# Reshaping a nanobody against a dihydrodipicolinate reductase domain

The binder covers a largely hydrophobic surface of strands, helices and loops on a bacterial dihydrodipicolinate reductase N-terminal domain-containing protein. No design here has been made or tested; structures and outcomes alike are computed.

Target: MKKNIVKIGLIGFGKTGKAVASVLLQNKNFSLKWVMKRSHTLENRNTAEYLGIDSDETGRIYSSETTPIAELLDSQPVDVIIDFSSGTGIYTYG

Starting nanobody: QVQLVETGGGLVQAGGSLRLSCAASGRTISDLALAWFRQAPGTEREFVALIIYEGLTFYADSVKGRFVISRDNDKNMAYLQMNSLKSEDTAIYYCGAYEVSGPGSRIYINKPDYWGQGTQVTVSS

This is the structural model for those sequences.
């Protein structure tokens, strides 16, 4: 009955990150639990609502300057983090 | 511990098609995400396509709609079907792989954990 839904966290919300989020939000096999970006722009917005996607997903956009990723990982664990930020990412998982 | 070997490159006329293969050995690809990158002379290696799990796929804008990434876990293979090829697609194509073995695995798109040695694709006009 219940399929395994893969939980995803996304780092980076530029052109590529928005495209990735759109794909994830339209695929029932995945749940986009959160998006993390460096700036405060769009902070706390519902990701699906912002992108104009009809989805039941409640994931929000977070700023790394407000929310340490460790707190986010503890409260909203994911199966994989996809990092589109420049270089090595915003911070180390852990 | 994982070796990646690309095949299927070659010379093709503009508008043509090629299918690249990436054979993995050392372990099954079921715990890996897989990507293709390319590098033209005098440029930096650039992202082409990524496949995570059962068909979660992403593409660079320059190839979207023309290239299709896929995988066959039973054969331990990843593929890149390249259609409507253009001269600007000429490059060495590299297979890359990322560990996705447990909760919180982190994929840094531009830093695969494993690389193949590449296969040349040349598109003539």
């Amino acid at each position: 009955m219940k399929k395994n839904i893969v939980k995803i966290g996304l780092i980076g919300f530029g052109k590529t990150g928005k495209a990735v989020a759109s794909v994830l939000l339209q695929n029932k096999n995945f749940s986009l639990k959160w998006v993390m970006k460096r700036s405060h722009t769009l902070e706390n917005r519902n990701t699906a609502e912002y992108l104009g996607i009809d989805s039941d997903e409640t994931g929000r956009i977070y700023s790394s300057e407000t929310t340490p990723i460790a707190e986010l990982l503890d409260s909203q664990p994911v199966d994989v983090i996809i990092d589109f930020s420049s270089g090595t990412g915003i911070y180390t998982y852990g | 511990q994982v070796q990646l070997v690309e095949t299927g490159g070659g010379l093709v006329q503009a508008g043509g098609s090629l299918r690249l293969s990436c054979a993995a050995s050392g372990r099954t690809i079921s715990d890996l995400a897989l990507a293709w990158f390319r590098q033209a002379p005098g440029t930096e290696r650039e992202f082409v396509a990524l496949i995570i799990y059962e068909g979660l796929t992403f593409y660079a804008d320059s190839v979207k709609g023309r290239f299709v990434i896929s995988r066959d876990n039973d054969k331990n293979m990843a593929y890149l079907q390249m259609n409507s090829l253009k001269s600007e697609d000429t490059a060495i194509y590299y297979c890359g792989a990322y560990e996705v073995s447990g909760p919180g695995s982190r994929i840094y798109i531009n830093k695969p954990d494993y690389w193949g040695q590449g296969t040349q694709v040349t598109v003539s006009s």

Numbering runs sequentially along each chain, without an antibody scheme. Substitutions are always in the binder, and each trial starts from the working design, the best so far.

## Trial 1

Q: In the binder's CDR2, Leu56 rests on target Leu24 and Phe30. In CDR3, Val100 touches target Val80, Ser105 pairs backbones with Ile81, and Tyr108 touches Asp83. Would L56D, V100I, S105D and Y108F strengthen the grip?

A: No, the predicted grip is far weaker, and the starting design stays. No reliable binding arrangement emerges. Placing aspartate against hydrophobic residues may be costly, but no substitution is isolated.

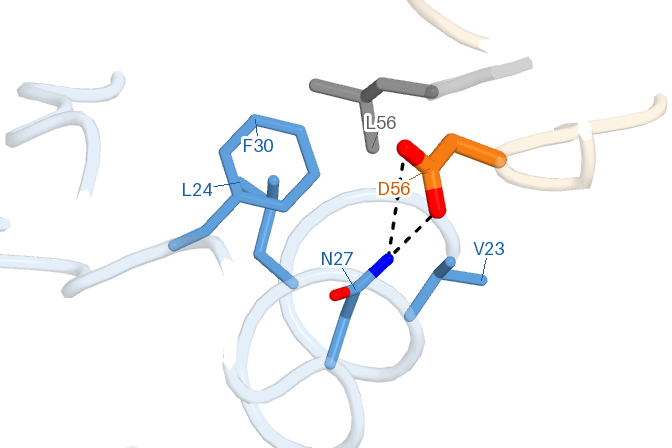
L56D near target Leu24 and Phe30, with the old side chain gray, the new one orange and target residues blue. Throughout, dashed lines are the polar contacts of just the one model drawn; some don't hold up in repeat predictions, and the text doesn't count them.

## Trial 2

Q: In CDR3, Gly104 hydrogen-bonds to the backbone of target Val78 and Asp79, while Ile109 touches Ile82 and Phe84 and pairs backbones with Asp83. Is the G104L, I109V variant a weaker or stronger partner?

A: Stronger, the prediction suggests, and both are kept. Leu104 trades the backbone bonds for packing against target Leu73 and Val78 through Ile81. Val109 loses Ile82 but keeps Asp83 and Phe84. Leucine plausibly covers hydrophobic surface that glycine cannot, though either substitution could contribute.

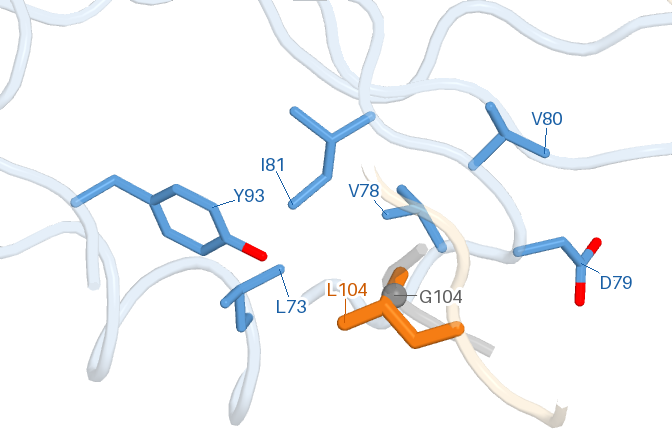
G104L near target Leu73, Val78 and Ile81.

## Trial 3

Q: Binder Phe58, in CDR2, lies against target Val20, Val23, Leu24 and Ile82; Ser105 pairs backbones with Asp79 and Ile81. Does the F58I, S105A variant retain less affinity than the working design?

A: No, it is predicted to hold more, and both carry forward. Ile58 touches target Val20 and Phe84, while Ala105 preserves the backbone bonds. The contacts do not clearly explain the gain.

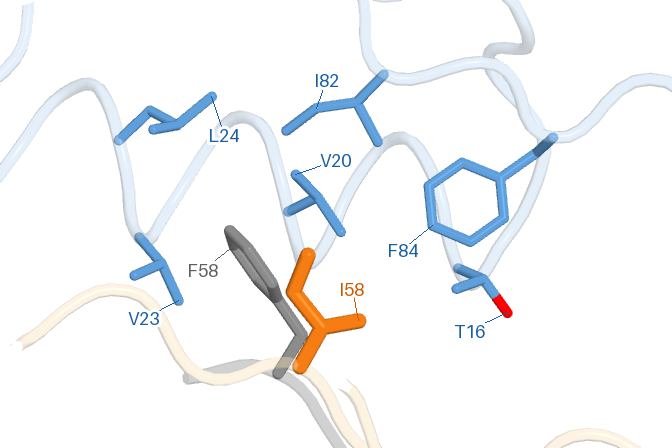
F58I near target Val20, Ile82 and Phe84.

## Trial 4

Q: Binder Leu104 contacts target Val78 through Ile81 and Tyr93; CDR3's Lys111 has no lasting partner. Does the L104Y, K111L variant gain or lose affinity?

A: It loses much of its predicted affinity and is dropped. Tyr104 touches target Leu73, Asp79 and Ile81 but loses Val78, Val80 and Tyr93; Leu111 reaches Tyr91. A flat ring may fit less well than leucine's branches, although Leu111 could share the blame.

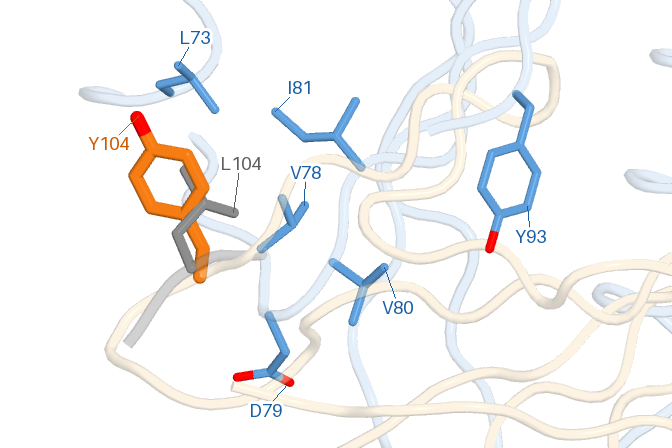
L104Y near target Val78, Val80 and Ile81.

## Trial 5

Q: Binder Tyr108 touches target Asp83 and Gly89. Would Y108L tighten the grip?

A: No, predicted binding stays roughly level, so tyrosine remains. Leu108 touches only target Asp83, and binder Ala105 picks up Val80. The ring seems to contribute little.

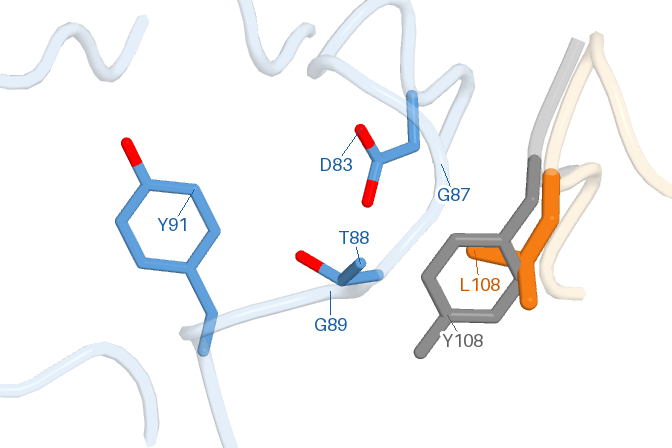
Y108L near target Asp83 and Gly89.

## Trial 6

Q: In CDR2, Tyr53 contacts target Val6, Phe30 and Val80, and Leu56 contacts Val23, Leu24 and Phe30. Is the Y53L, L56F variant a weaker or stronger partner?

A: Weaker, as modelled, so neither is kept. Leu53 has no stable contact, while Phe56 meets target Ile8, Leu24, Phe30 and Ile82. The binder shifts, its Ile107 leaving target Val80 and its framework Asp61 losing a salt bridge to target Lys15. The bulkier Phe56 may force that movement.

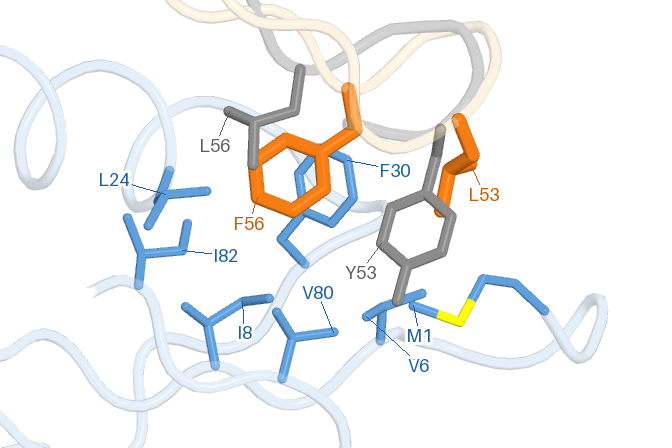
L56F and Y53L near target Val6, Leu24 and Phe30.

## Trial 7

Q: CDR3's Arg106 lies against target Ile81 and forms a salt bridge with Asp83. Does the R106Y variant retain less affinity?

A: No, its computed affinity is higher, and it becomes the working design. Tyr106 rests on both target residues and hydrogen-bonds to Asp83. Elsewhere, binder Ala105 gains target Val80 and binder Tyr53 loses Phe30. Tyrosine probably suits this mixed surface by offering both a broad ring and a polar tip.

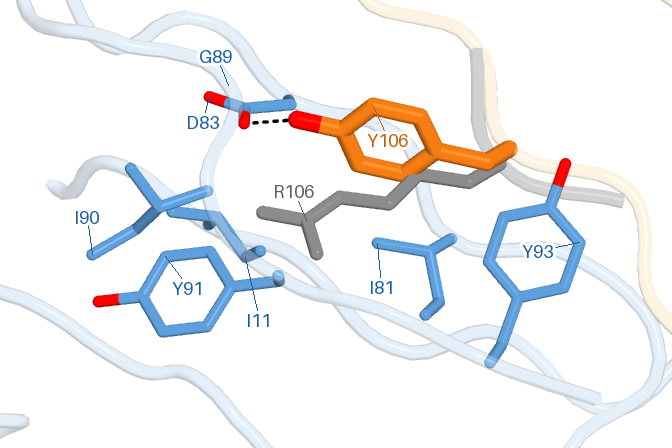
R106Y near target Ile81, Asp83 and Tyr93.

## Trial 8

Q: CDR2's Gly55 grazes target Asn27 and Phe30; binder Ala105 touches Val80 and pairs backbones with Asp79 and Ile81. Does the G55E, A105V variant gain or lose affinity?

A: Neither; predicted affinity is about unchanged, and the working design stands. Glu55 hydrogen-bonds to target Asn29 and touches Phe30, Val105 keeps alanine's contacts, and binder Leu104 loses Val80. Gains and losses may cancel.

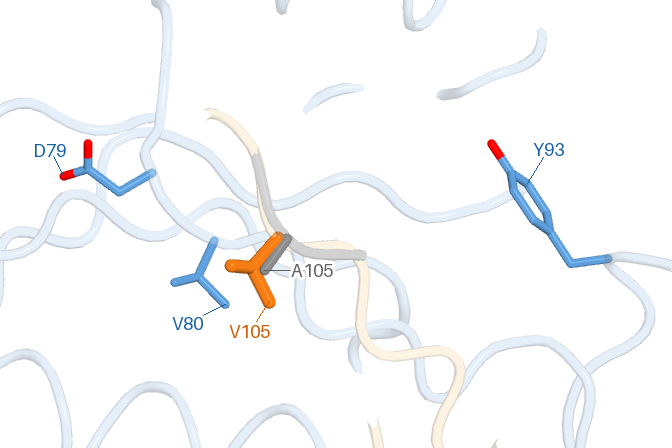
A105V near target Asp79 and Val80.

## Trial 9

Q: Binder Val109 pairs backbones with target Asp83 and leans on Phe84. Would V109Q strengthen the grip?

A: No, it weakens the predicted grip, so valine stays. Gln109 keeps both contacts and adds hydrogen bonds to the backbone of target Phe84 and Ser85. These may not repay the cost of stripping water from a polar side chain.

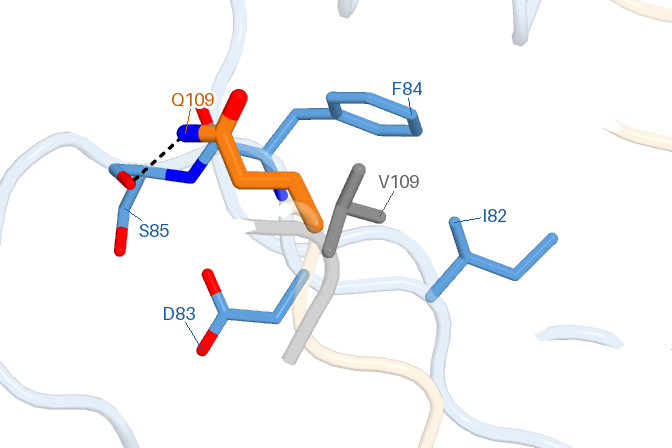
V109Q near target Asp83, Phe84 and Ser85.

## Trial 10

Q: Binder Leu104 covers target Leu73 and Val78 through Ile81, while Val109 meets Asp83 and Phe84. Is the L104F, V109R variant a weaker or stronger partner?

A: Much weaker, by prediction, and it is discarded. Phe104 retains only target Ile81, while Arg109 keeps valine's contacts. Both changes echo earlier setbacks, a ring at 104 and a long polar chain at 109, so either could be responsible.

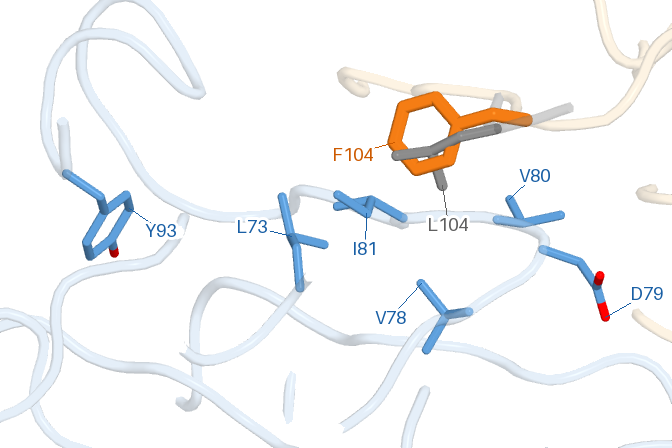
L104F near target Leu73, Val80 and Ile81.

## Trial 11

Q: Binder Leu56 rests on target Leu24 and Phe30; Tyr108 touches Asp83 and hydrogen-bonds to Gly87's backbone. Does the L56M, Y108R variant retain less affinity?

A: No, it is expected to retain about the same, and is not adopted. Met56 adds target Ile8, while Arg108 only brushes Asp83. Flexible, hydrophobic methionine seems a workable stand-in for leucine.

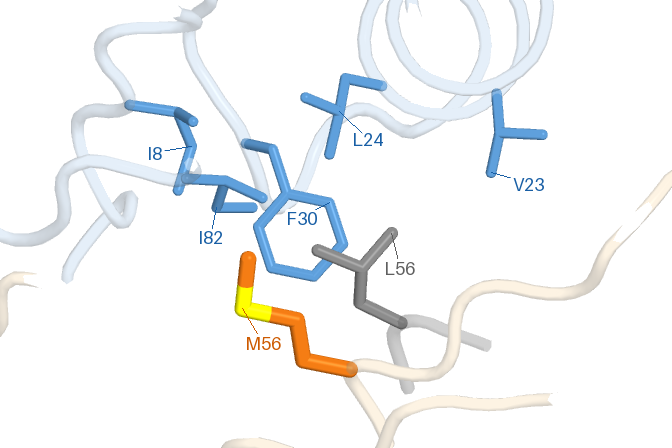
L56M near target Ile8, Leu24 and Phe30.

## Trial 12

Q: Binder Gly55 skims target Asn27 and Phe30, and CDR3's Pro103 skims Val78 and Asp79. Binder Ala105 meets target Asp79 through Ile81, and Tyr108 meets Asp83 and Gly87. Does combining G55D, P103R, A105P and Y108G gain or lose affinity?

A: It loses predicted affinity, and none carries forward. Asp55 hydrogen-bonds to target Asn29, but Arg103 and Gly108 make little contact. Pro105, lacking a backbone NH, loses the bond to target Asp79, a plausible cause that is not isolated.

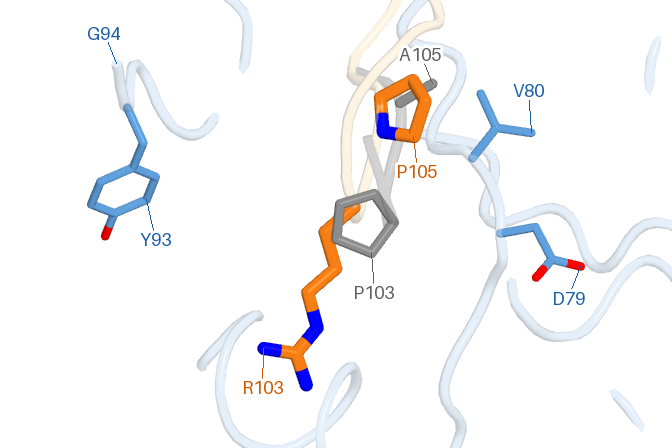
A105P and P103R near target Asp79 and Val80.

## Trial 13

Q: Binder Ala105 touches target Val80 between backbone bonds to Asp79 and Ile81. Would A105F strengthen the grip?

A: No, the modelled grip weakens, so alanine stays. Phe105 makes the same contacts, but binder Leu104 loses target Leu73. The ring may disturb its neighbor without gaining anything itself.

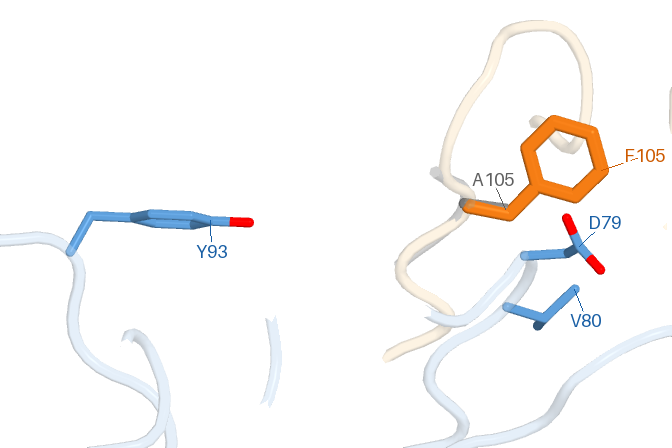
A105F near target Asp79, Val80 and Tyr93.

## Trial 14

Q: Binder Tyr108 contacts target Asp83 and Gly87's backbone. Is the Y108D variant a weaker or stronger partner?

A: Apparently neither, in the prediction, and the working design stands. Asp108 hydrogen-bonds to target Ser86 instead. This position seems to accept very different chemistry.

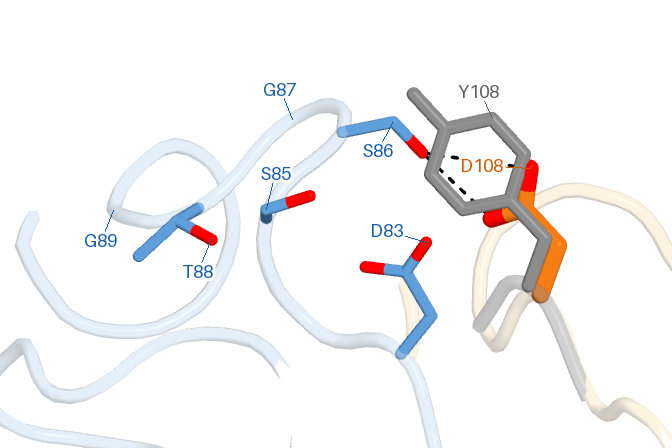
Y108D near target Asp83, Ser86 and Gly87.

## Trial 15

Q: Binder Tyr53 touches target Val6 and Val80, Tyr108 meets Asp83 and Gly87, and CDR3's Glu99 and Lys111 lack regular partners. Does the Y53K, E99D, Y108G, K111N variant retain less affinity?

A: No, it is predicted to hold more, and all four are kept. None of the new residues makes a firm contact. However, binder Glu54 now rests on target Val6 and Phe30, while binder Ile52 leaves Ile82. CDR2 may settle more favorably, but no single substitution can be credited.

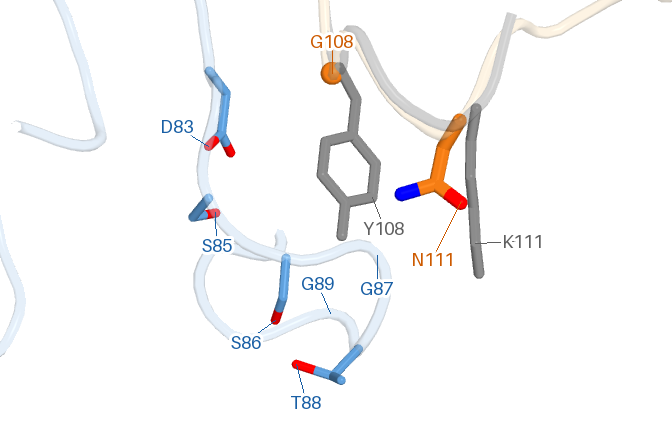
Y108G and K111N near target Asp83 and Gly87.

## Trial 16

Q: Binder Leu56 touches target Leu24 and Phe30, and Leu104 covers Leu73 and Val78 through Ile81. Binder Tyr106 meets target Ile81, Asp83, Tyr91 and Tyr93, and Ile107 pairs backbones with Ile81 and Asp83. Does combining L56I, L104E, Y106H and I107L gain or lose affinity?

A: Predicted affinity falls sharply, and the working design stays. The model finds no dependable placement. Glu104 is a suspect, bringing negative charge to a hydrophobic patch beside target Asp79, though the other substitutions may matter.

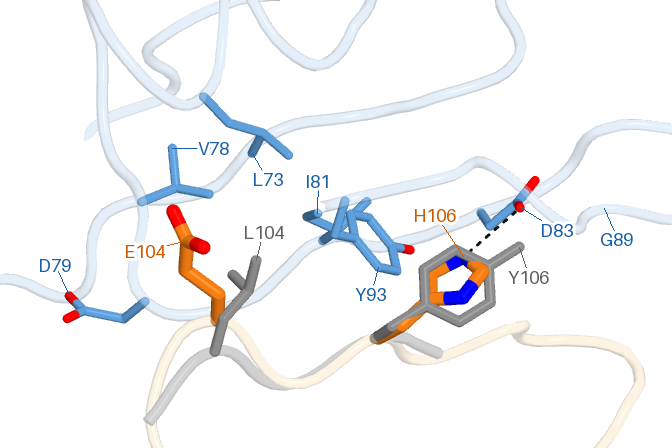
L104E and Y106H near target Leu73, Asp79, Ile81 and Asp83.

## What this target wants

The best design comes from trial 15 and carries G104L, I109V, F58I, S105A, R106Y, Y53K, E99D, Y108G and K111N. It is predicted to bind far better than the start, with a confidently modelled interface.

Final nanobody: QVQLVETGGGLVQAGGSLRLSCAASGRTISDLALAWFRQAPGTEREFVALIIKEGLTIYADSVKGRFVISRDNDKNMAYLQMNSLKSEDTAIYYCGAYDVSGPLAYIGVNNPDYWGQGTQVTVSS

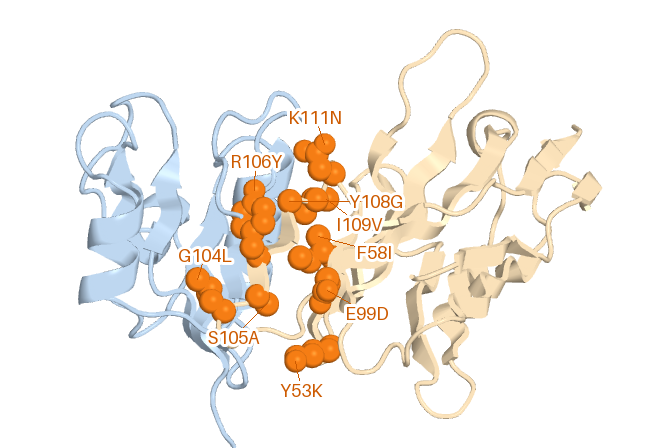
The final complex, with the target pale blue, the binder pale orange and side chains that differ from the start as orange spheres.

The predictions favor a CDR3 that extends the target's sheet, with binder positions 105, 107 and 109 pairing backbones along target Asp79 to Asp83. They prefer leucine at 104, a small residue at 105, tyrosine at 106 and compact, hydrophobic valine at 109. Position 108 is permissive.

In CDR2, they favor medium-sized hydrophobic side chains: Leu56 against target Leu24 and Phe30, and Ile58 against Val20, Ile82 and Phe84. Binder Glu54 and Asp61 complete the interface, the latter through its salt bridge to target Lys15.

They disfavor phenylalanine at binder position 105 and glutamine at 109. On less direct evidence from combined substitutions, they also disfavor rings or negative charge at 56 and 104, proline at 105 and arginine at 109.